# Designing a minibinder for a DUF3077 protein

Target, a DUF3077 domain-containing protein from Enterobacteriaceae: MTRRLPPPQQEKGETDIADDVFHATITARKLEELAHVYTEAYFSDKDNGNPAMYMASAIFDYAIKVCSELKNIEEKLS

Starting binder: NLKKAIAKIRISVLKIAIKVLAPVVEKPPKPSHKPQLLYYGKIFKSMLQYLKDNSDDDDDLEVIDDLLSAVSKLIKKLQQ

The predicted pose of the binder on its target:
């Protein structure tokens, strides 16, 4: 009779994947907050003619990066 | 279940990206930014098409199709 269930002998890769998904989730929530603030502040009438493209491109680049990282994670789960 | 969670996050991120892209396409800061906006639109469309081809979740597919329609309209506007 054991004091507890056998220790989890999971591969380090499974733990790394779970951490990666968690970080991607946090990143996605931060991106949503940034996009909300950006839309409220920079595309209103008071924001006309601003160099808003710099901020928008940062959001787009980050979205692409997150989606690419998540695709790589999905491929490791195969 | 983890693969399903990953797909939902990717869809959510692309939805956010397109929500930002739409007003920028409508009021671009400079006309010279249109090629860069087209670049992003085409990337998002490609990522959505991949998700559509690899998903069997009816609720996700409905969202993906809506986003594909939205980004395709934005691409068309940028090409005019």
């Amino acid at each position: 009779m054991t004091r507890r269930l056998p220790p989890p002998q999971q591969e380090k890769g499974e733990t790394d994947i779970a951490d990666d998904v968690f970080h991607a989730t946090i990143t996605a929530r931060k991106l949503e907050e940034l996009a909300h603030v950006y839309t409220e502040a920079y595309f209103s009438d008071k924001d006309n003619g601003n160099p808003a493209m710099y901020m928008a491109s940062a959001i787009f680049d980050y979205a692409i990066k997150v989606c690419s990282e998540l695709k790589n994670i999905e491929e490791k789960l195969s | 279940n983890l693969k399903k969670a990953i797909a939902k996050i990717r869809i959510s991120v692309l939805k956010i990206a397109i929500k930002v892209l739409a007003p920028v396409v409508e009021k671009p800061p400079k006309p010279s930014h249109k090629p860069q906006l087209l670049y992003y639109g085409k990337i998002f469309k490609s990522m959505l098409q991949y998700l559509k081809d690899n998903s069997d979740d009816d609720d996700d597919l409905e969202v993906i199709d809506d986003l594909l329609s939205a980004v395709s309209k934005l691409i068309k506007k940028l090409q005019q």

All structures and binding effects here are model predictions, and experiments might show otherwise.

## Step 1

Problem: Binder P29, in a loop, touches target A52 and M53; I43, in helix 2, touches target I64. Do P to A at position 29 and I to V at 43 improve predicted recognition?

Solution: No; predicted recognition is about the same. V43 still meets target I64, while the lost loop contacts seem dispensable. The starting design remains the parent, the best design so far.

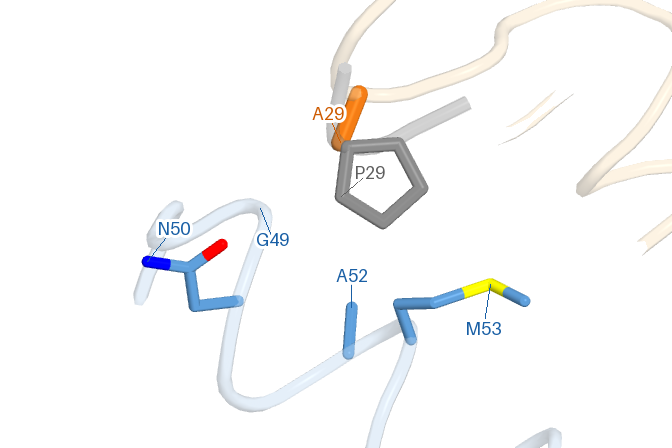
P to A at 29 (old side chain gray, new orange) near target A52 and M53 (blue). In every panel, a dashed line is a polar contact in that particular model; some don't hold up in repeat predictions, and the text doesn't count them.

## Step 2

Problem: Binder R10, in helix 1, lies along target C67, L70 and K71 and forms a salt bridge with E74; binder I43 touches target I64. Explain whether R to K at position 10 with I to M at 43 gains or loses predicted affinity.

Solution: Neither; predicted affinity is conserved, and the parent stays. K10 gives up target K71 but keeps the salt bridge, and M43 still covers target I64. Similar chemistry probably suffices.

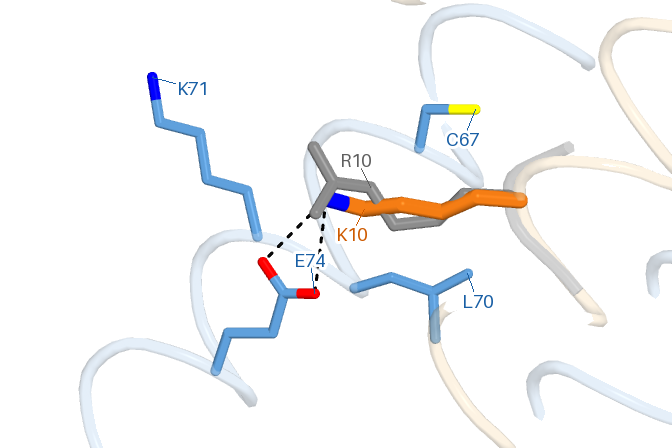
R to K at 10 near target C67, L70, K71 and E74.

## Step 3

Problem: In helix 1, binder L2 touches target V21 and L77, while binder S12 has no steady partner. With L to M at position 2 and S to F at 12, is the variant a poorer predicted binder than the parent?

Solution: No, it is predicted to bind better and becomes the parent. M2 adds target A18, and F12 rests against target A28 and E32. Extra buried surface may explain the gain, though neither change is tested alone.

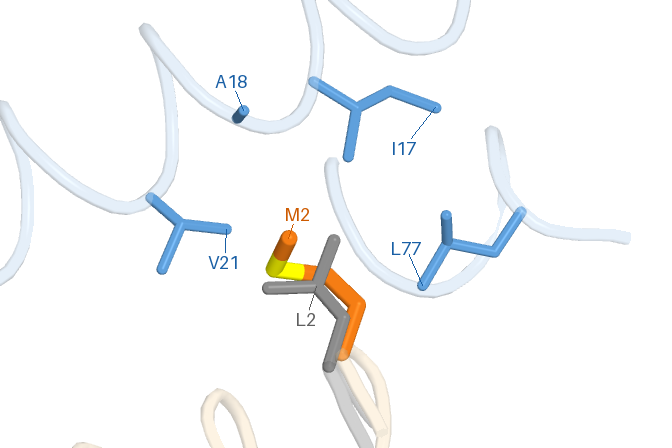
L to M at 2 near target A18, V21 and L77.

## Step 4

Problem: Binder P23 (helix 1) touches target F43, Q36 (helix 2) touches target M53, and D66 (helix 3) has no lasting contact. Do P to K at position 23, Q to M at 36 and D to S at 66 improve predicted recognition?

Solution: Yes, predicted recognition improves, and all three changes carry forward. K23 meets target T39 instead, M36 spans target M53 and S57, and binder S66 remains unengaged. Removing a helical proline or adding nonpolar packing could each help.

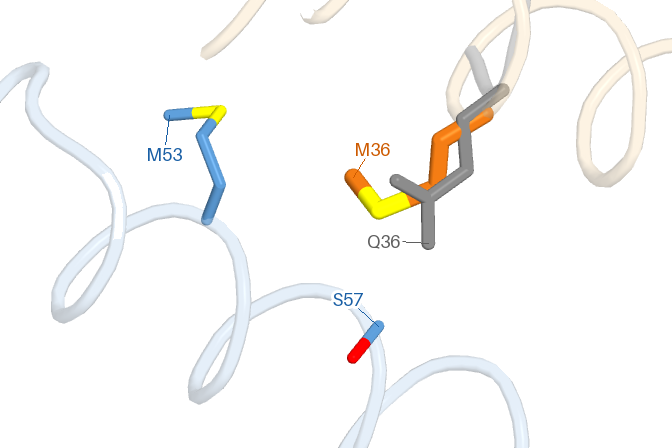
Q to M at 36 near target M53 and S57.

## Step 5

Problem: Binder R10 pairs with target E74, and K23 touches target T39. Explain whether R to Q at position 10 with K to F at 23 gains or loses predicted affinity.

Solution: Neither; predicted affinity holds, and the parent stays. Q10 trades the salt bridge for a hydrogen bond to the backbone of target C67, and F23 adds target Y38. The bridge may be dispensable, or these contacts may compensate.

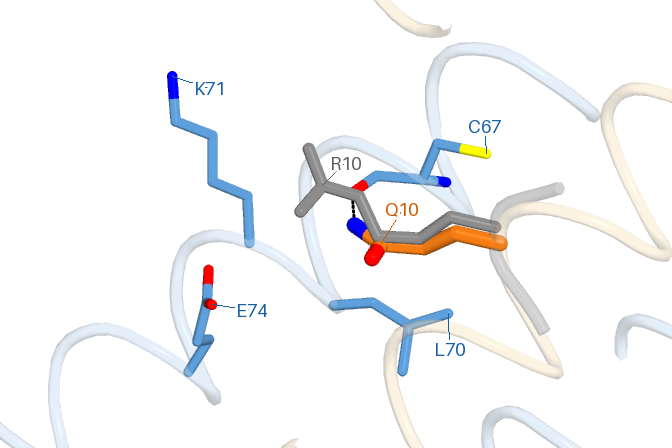
R to Q at 10 near target C67, L70 and E74.

## Step 6

Problem: Binder I9 and R10 both touch target L70, with the arginine also bridging to target E74. With I to Q at position 9 and R to L at 10, is the variant a poorer predicted binder?

Solution: Yes, it is predicted to be far poorer and is dropped. It cannot be placed reliably on the target, so contacts offer no explanation.

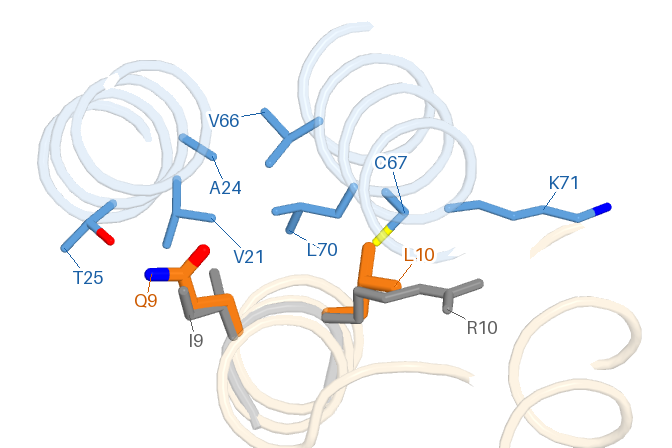
R to L at 10 and I to Q at 9, overlaid on the parent's pose near target T25, C67 and L70.

## Step 7

Problem: Binder R10 pairs with target E74, V20 (helix 1) touches target A35, Y38 and F60, and binder H33 (helix 2) hydrogen-bonds to target N50. Do R to M at position 10, V to L at 20 and H to F at 33 improve predicted recognition?

Solution: No, predicted recognition worsens, so the parent stays. Both polar links disappear, and L20 exchanges target A35 for I59. These shifts may outweigh F33's new contact with target Y54 and new hydrogen bonds elsewhere.

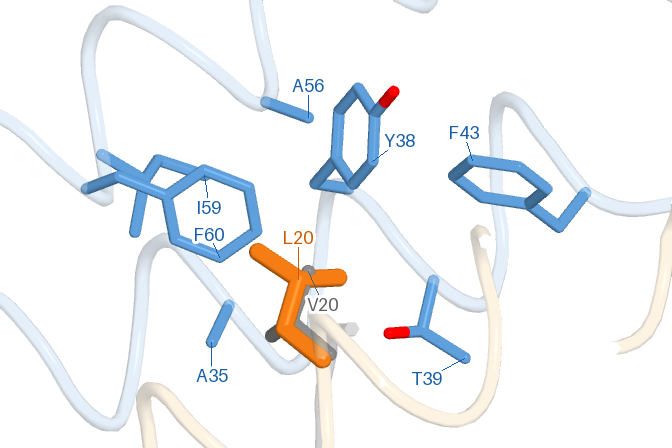
V to L at 20 near target A35, Y38, I59 and F60.

## Step 8

Problem: Binder V24 (helix 1) touches target Y38 and M53; binder M36 touches target M53 and S57; binder I43 touches target I64. Explain whether combining V to I at position 24, M to R at 36 and I to T at 43 gains or loses predicted affinity.

Solution: It loses predicted affinity and is dropped. I24 leaves target M53 for F43 and F60, and binder R36 hydrogen-bonds to target S57. Polar arginine and threonine may suit nonpolar target M53 and I64 less well.

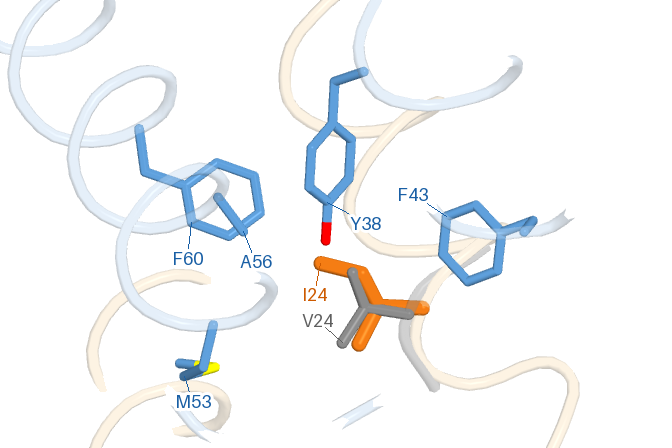
V to I at 24 near target Y38, F43, M53 and F60.

## Step 9

Problem: Binder I9 touches target L70; Y40 (helix 2) lies against target S57, F60, D61 and I64, hydrogen-bonding to D61. With I to L at position 9 and Y to F at 40, is the variant a poorer predicted binder?

Solution: No, it is predicted to be equivalent, and the parent stays. L9 adds target T25. F40 loses the hydrogen bond but keeps all four neighbors, suggesting that the ring matters more than its hydroxyl.

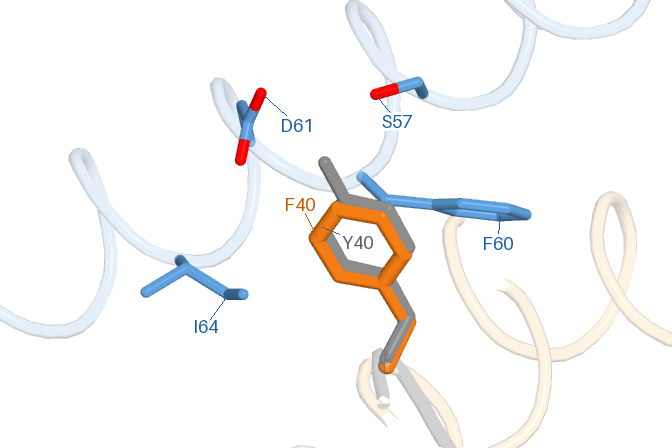
Y to F at 40 near target S57, F60, D61 and I64.

## Step 10

Problem: Binder F12 touches target A28 and E32; binder Y40 and F44, both in helix 2, cover target F60 and I64. Do F to I at position 12, Y to H at 40 and F to A at 44 improve predicted recognition?

Solution: No, predicted recognition worsens greatly, and the parent stays. No reliable arrangement emerges. Replacing three large aromatic side chains plausibly removes too much nonpolar surface.

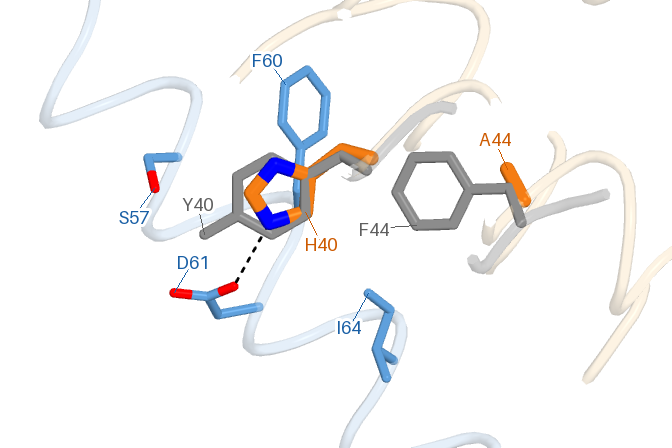
Y to H at 40 and F to A at 44 near target F60, D61 and I64.

## Step 11

Problem: Binder I6 (helix 1) sits among target V21, L70, I73 and E74; binder F12 touches target A28 and E32; binder V24 touches target Y38 and M53. Explain whether combining I to L at position 6, F to V at 12 and V to L at 24 gains or loses predicted affinity.

Solution: It loses predicted affinity and is dropped. L6 releases target L70, V12 has no steady partner, and L24 moves to target F43 and F60. All remain nonpolar, so shape and reach probably matter.

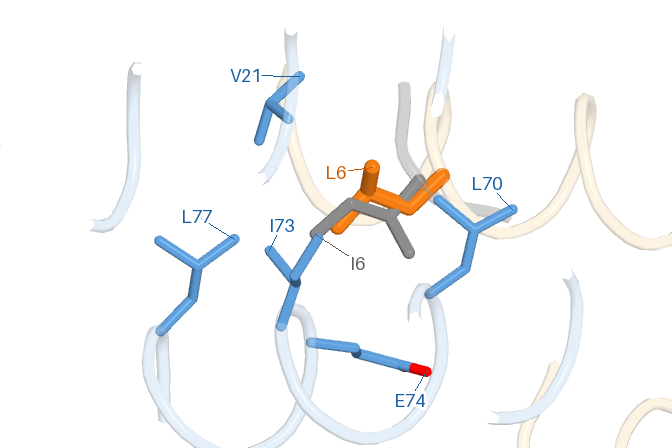
I to L at 6 near target V21, L70, I73 and E74.

## Step 12

Problem: Binder F12 touches target A28 and E32; binder loop residue K30 grazes target N48 and G49; binder I43 touches target I64. With F to W at position 12, K to L at 30 and I to A at 43, is the variant a poorer predicted binder?

Solution: No, predicted binding is equivalent, and the parent stays. W12 adds target R29, L30 remains peripheral, and A43 only brushes target I64. Position 12 apparently accommodates a larger ring, while 43 seems to need little bulk.

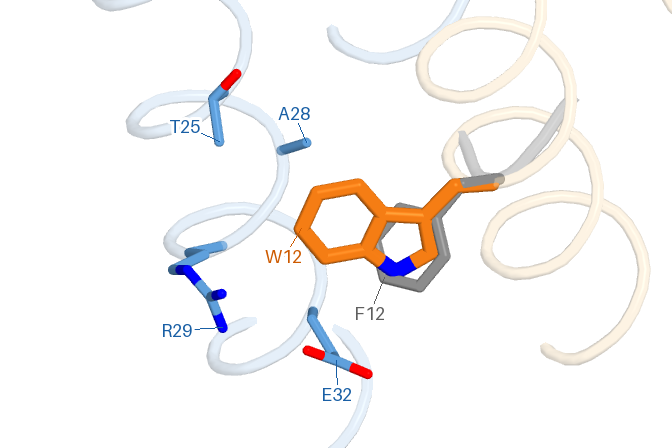
F to W at 12 near target A28, R29 and E32.

## Step 13

Problem: Binder H33 touches target G49 and M53 and hydrogen-bonds to N50; binder M36 touches target M53 and S57. Do H to L at position 33 and M to N at 36 improve predicted recognition?

Solution: No, predicted recognition worsens, so the parent stays. L33 keeps only target M53, and the shorter N36 disengages. The lost hydrogen bond and thinner packing are likely causes.

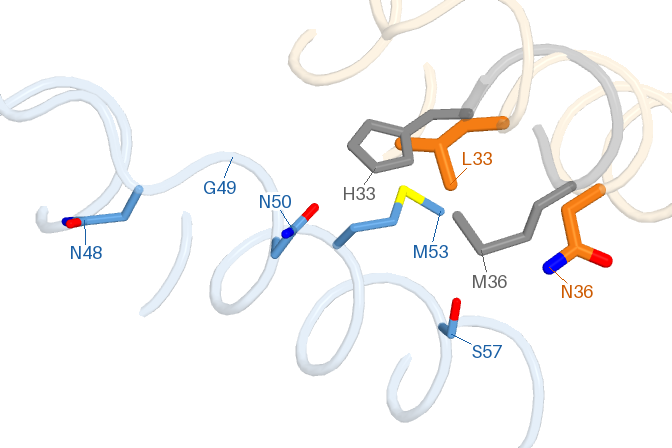
H to L at 33 and M to N at 36 near target N50, M53 and S57.

## Step 14

Problem: Binder A17 (helix 1) grazes target F60 and A63; binder L21 and F44 touch target F60, the latter also I64. Explain whether combining A to G at position 17, L to I at 21 and F to S at 44 gains or loses predicted affinity.

Solution: It loses much predicted affinity and is dropped. I21 keeps target F60, but binder G17 and S44 scarcely reach it. Losing the ring probably leaves a gap, and glycine may loosen the helix.

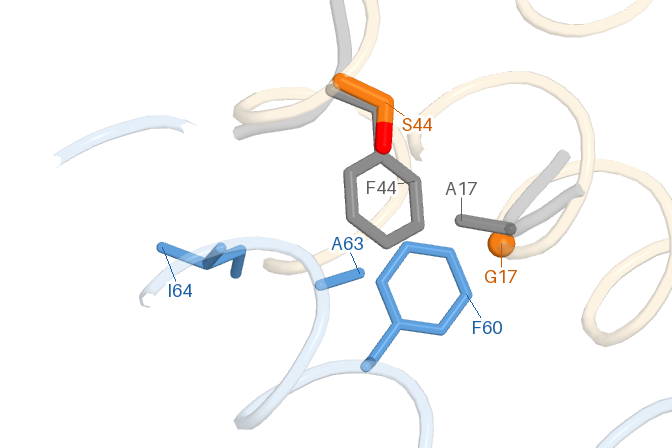
F to S at 44 and A to G at 17 near target F60, A63 and I64.

## Step 15

Problem: Binder V13 (helix 1) nestles among target A28, L31, A63 and C67; binder loop residue K27 touches target F43; binder Y40 spans target S57, F60, D61 and I64. With V to Q at position 13, K to Y at 27 and Y to W at 40, is the variant a poorer predicted binder?

Solution: Yes, predicted binding is far poorer, and the parent stays. Q13 hydrogen-bonds to target E32, and Y27 to the backbone of target K46 and D47. These bonds probably cannot repay putting a polar group in a nonpolar pocket, or W40's shift from target I64 to M53.

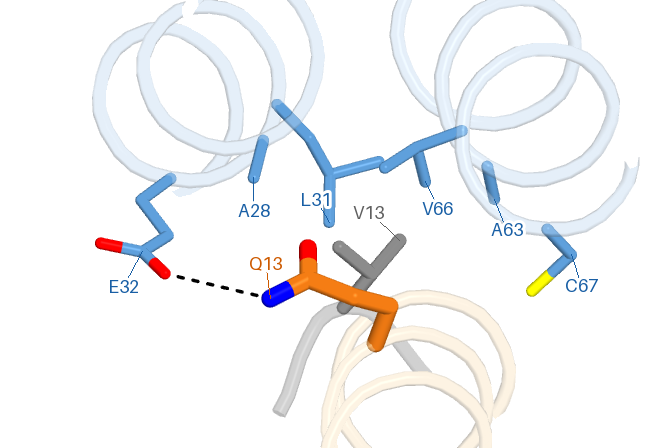
V to Q at 13 near target A28, L31, E32 and V66.

## Step 16

Problem: In helix 2, binder L37 grazes target F60, F44 covers target F60 and I64, and Y50 touches target K71. Do L to A at position 37, F to D at 44 and Y to L at 50 improve predicted recognition?

Solution: No, predicted recognition worsens sharply, and the parent stays. The variant's placement is uncertain, but a charge facing nonpolar target F60 and I64 is a plausible cause.

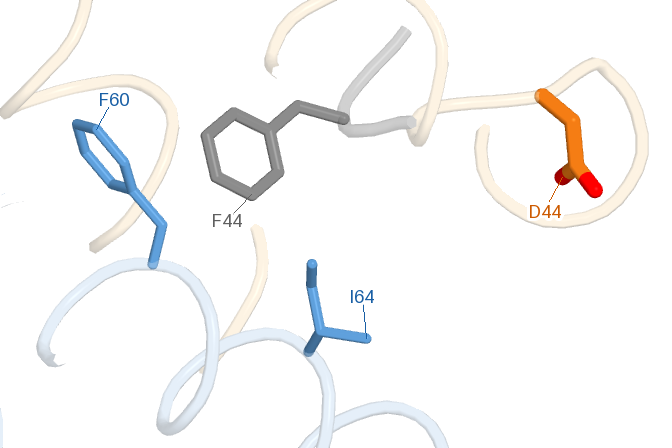
F to D at 44, overlaid on the parent's pose near target F60 and I64.

## Step 17

Problem: Binder K3 (helix 1) touches target L77, F12 touches target A28 and E32, and binder Y40 covers the patch around target F60. Explain whether combining K to E at position 3, F to L at 12 and Y to A at 40 gains or loses predicted affinity.

Solution: Predicted affinity falls steeply, so the parent stays. The binder docks differently, with E3 at target Y42, A40 at target T25 and binder L12 disengaged. Losing two rings may undermine the original arrangement.

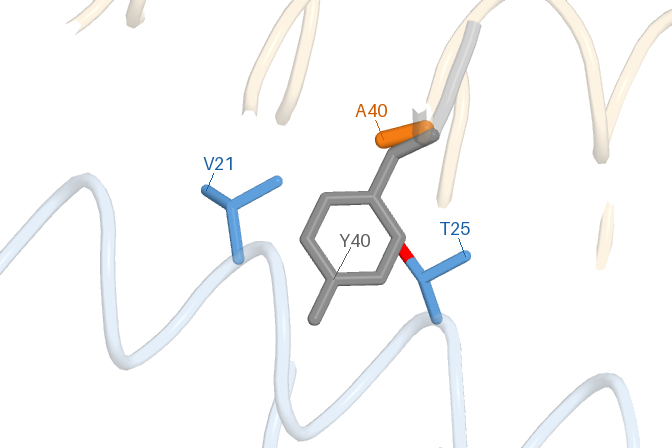
Y to A at 40, with the parent overlaid on the variant's pose, near target V21 and T25.

## Step 18

Problem: Binder I9 touches target L70, and K27 touches target F43. With I to D at position 9 and K to E at 27, is the variant a poorer predicted binder?

Solution: Yes, it is predicted to be poorer and is dropped. D9 leaves target L70 to hydrogen-bond with T25, while binder E27 adds target Y42. These gains may not offset the cost of stripping water from a charged aspartate.

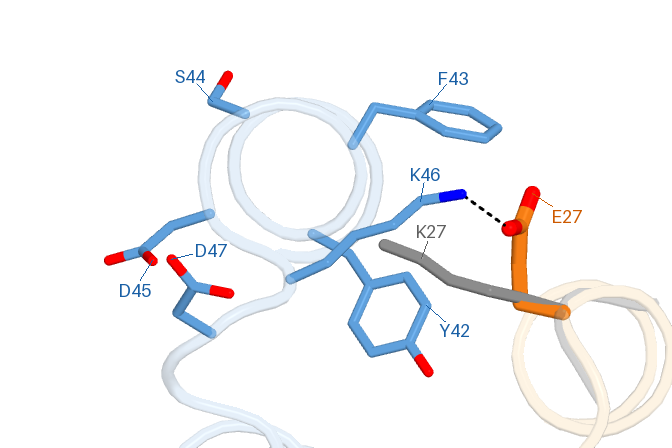
K to E at 27 near target Y42 and F43.

## Step 19

Problem: Binder I6 touches target V21, L70, I73 and E74; binder V20 touches target A35, Y38 and F60; binder K30 grazes target N48 and G49. Do I to N at position 6, V to L at 20 and K to L at 30 improve predicted recognition?

Solution: No, predicted recognition worsens, and the parent stays. N6 retains only target L70, hydrogen-bonding to its backbone, and L20 again exchanges target A35 for I59. Either could be responsible; binder L30 remains peripheral.

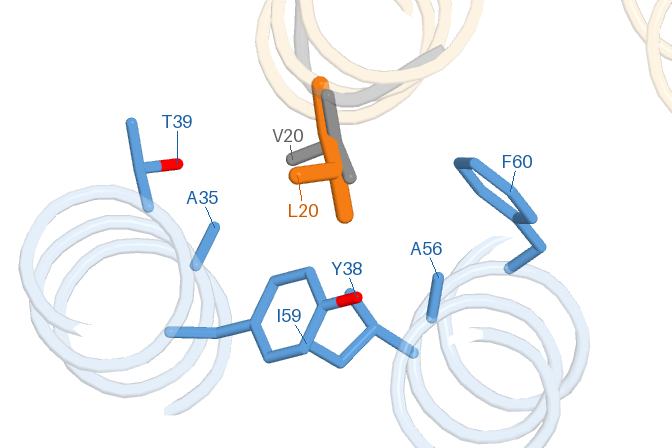
V to L at 20 near target A35, Y38, I59 and F60.

## What the target wants

The best design comes from step 4 and is predicted to bind far better than the start: NMKKAIAKIRIFVLKIAIKVLAKVVEKPPKPSHKPMLLYYGKIFKSMLQYLKDNSDDDDDLEVIDSLLSAVSKLIKKLQQ

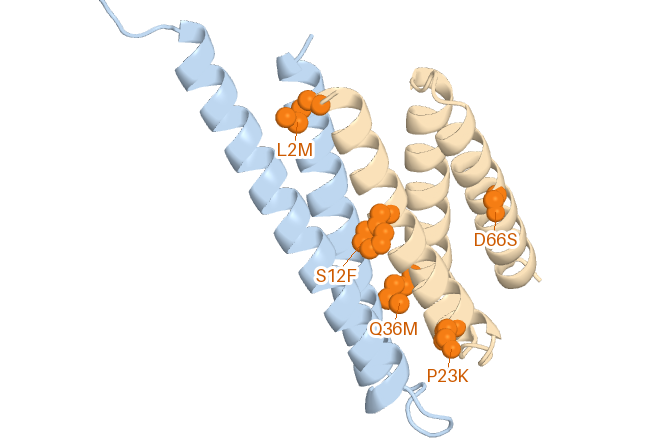
The final complex, with the target pale blue, the binder pale orange and side chains that differ from the start as orange spheres.

The predictions favor two binder helices covering a largely nonpolar surface. Helix 1 supplies aliphatic side chains: I6 and I9 at target L70, V13 among target A28, L31, A63 and C67, and binder V20 and V24 at target Y38. A large ring at position 12, F or W, reaches target A28 and E32.

On helix 2, the predictions favor Y or F at 40 and F at 44 over target F60 and I64, with binder H33 and M36 around target M53. Position 43 accepts several nonpolar residues, and position 10 accepts long polar ones: R, K or Q.

Since changes always come in groups, single-position preferences are inferences. The predictions argue against shrinking the rings at 40 and 44, placing polar or charged groups at 6, 9, 13 or 44, and sacrificing snug nonpolar packing for a new hydrogen bond.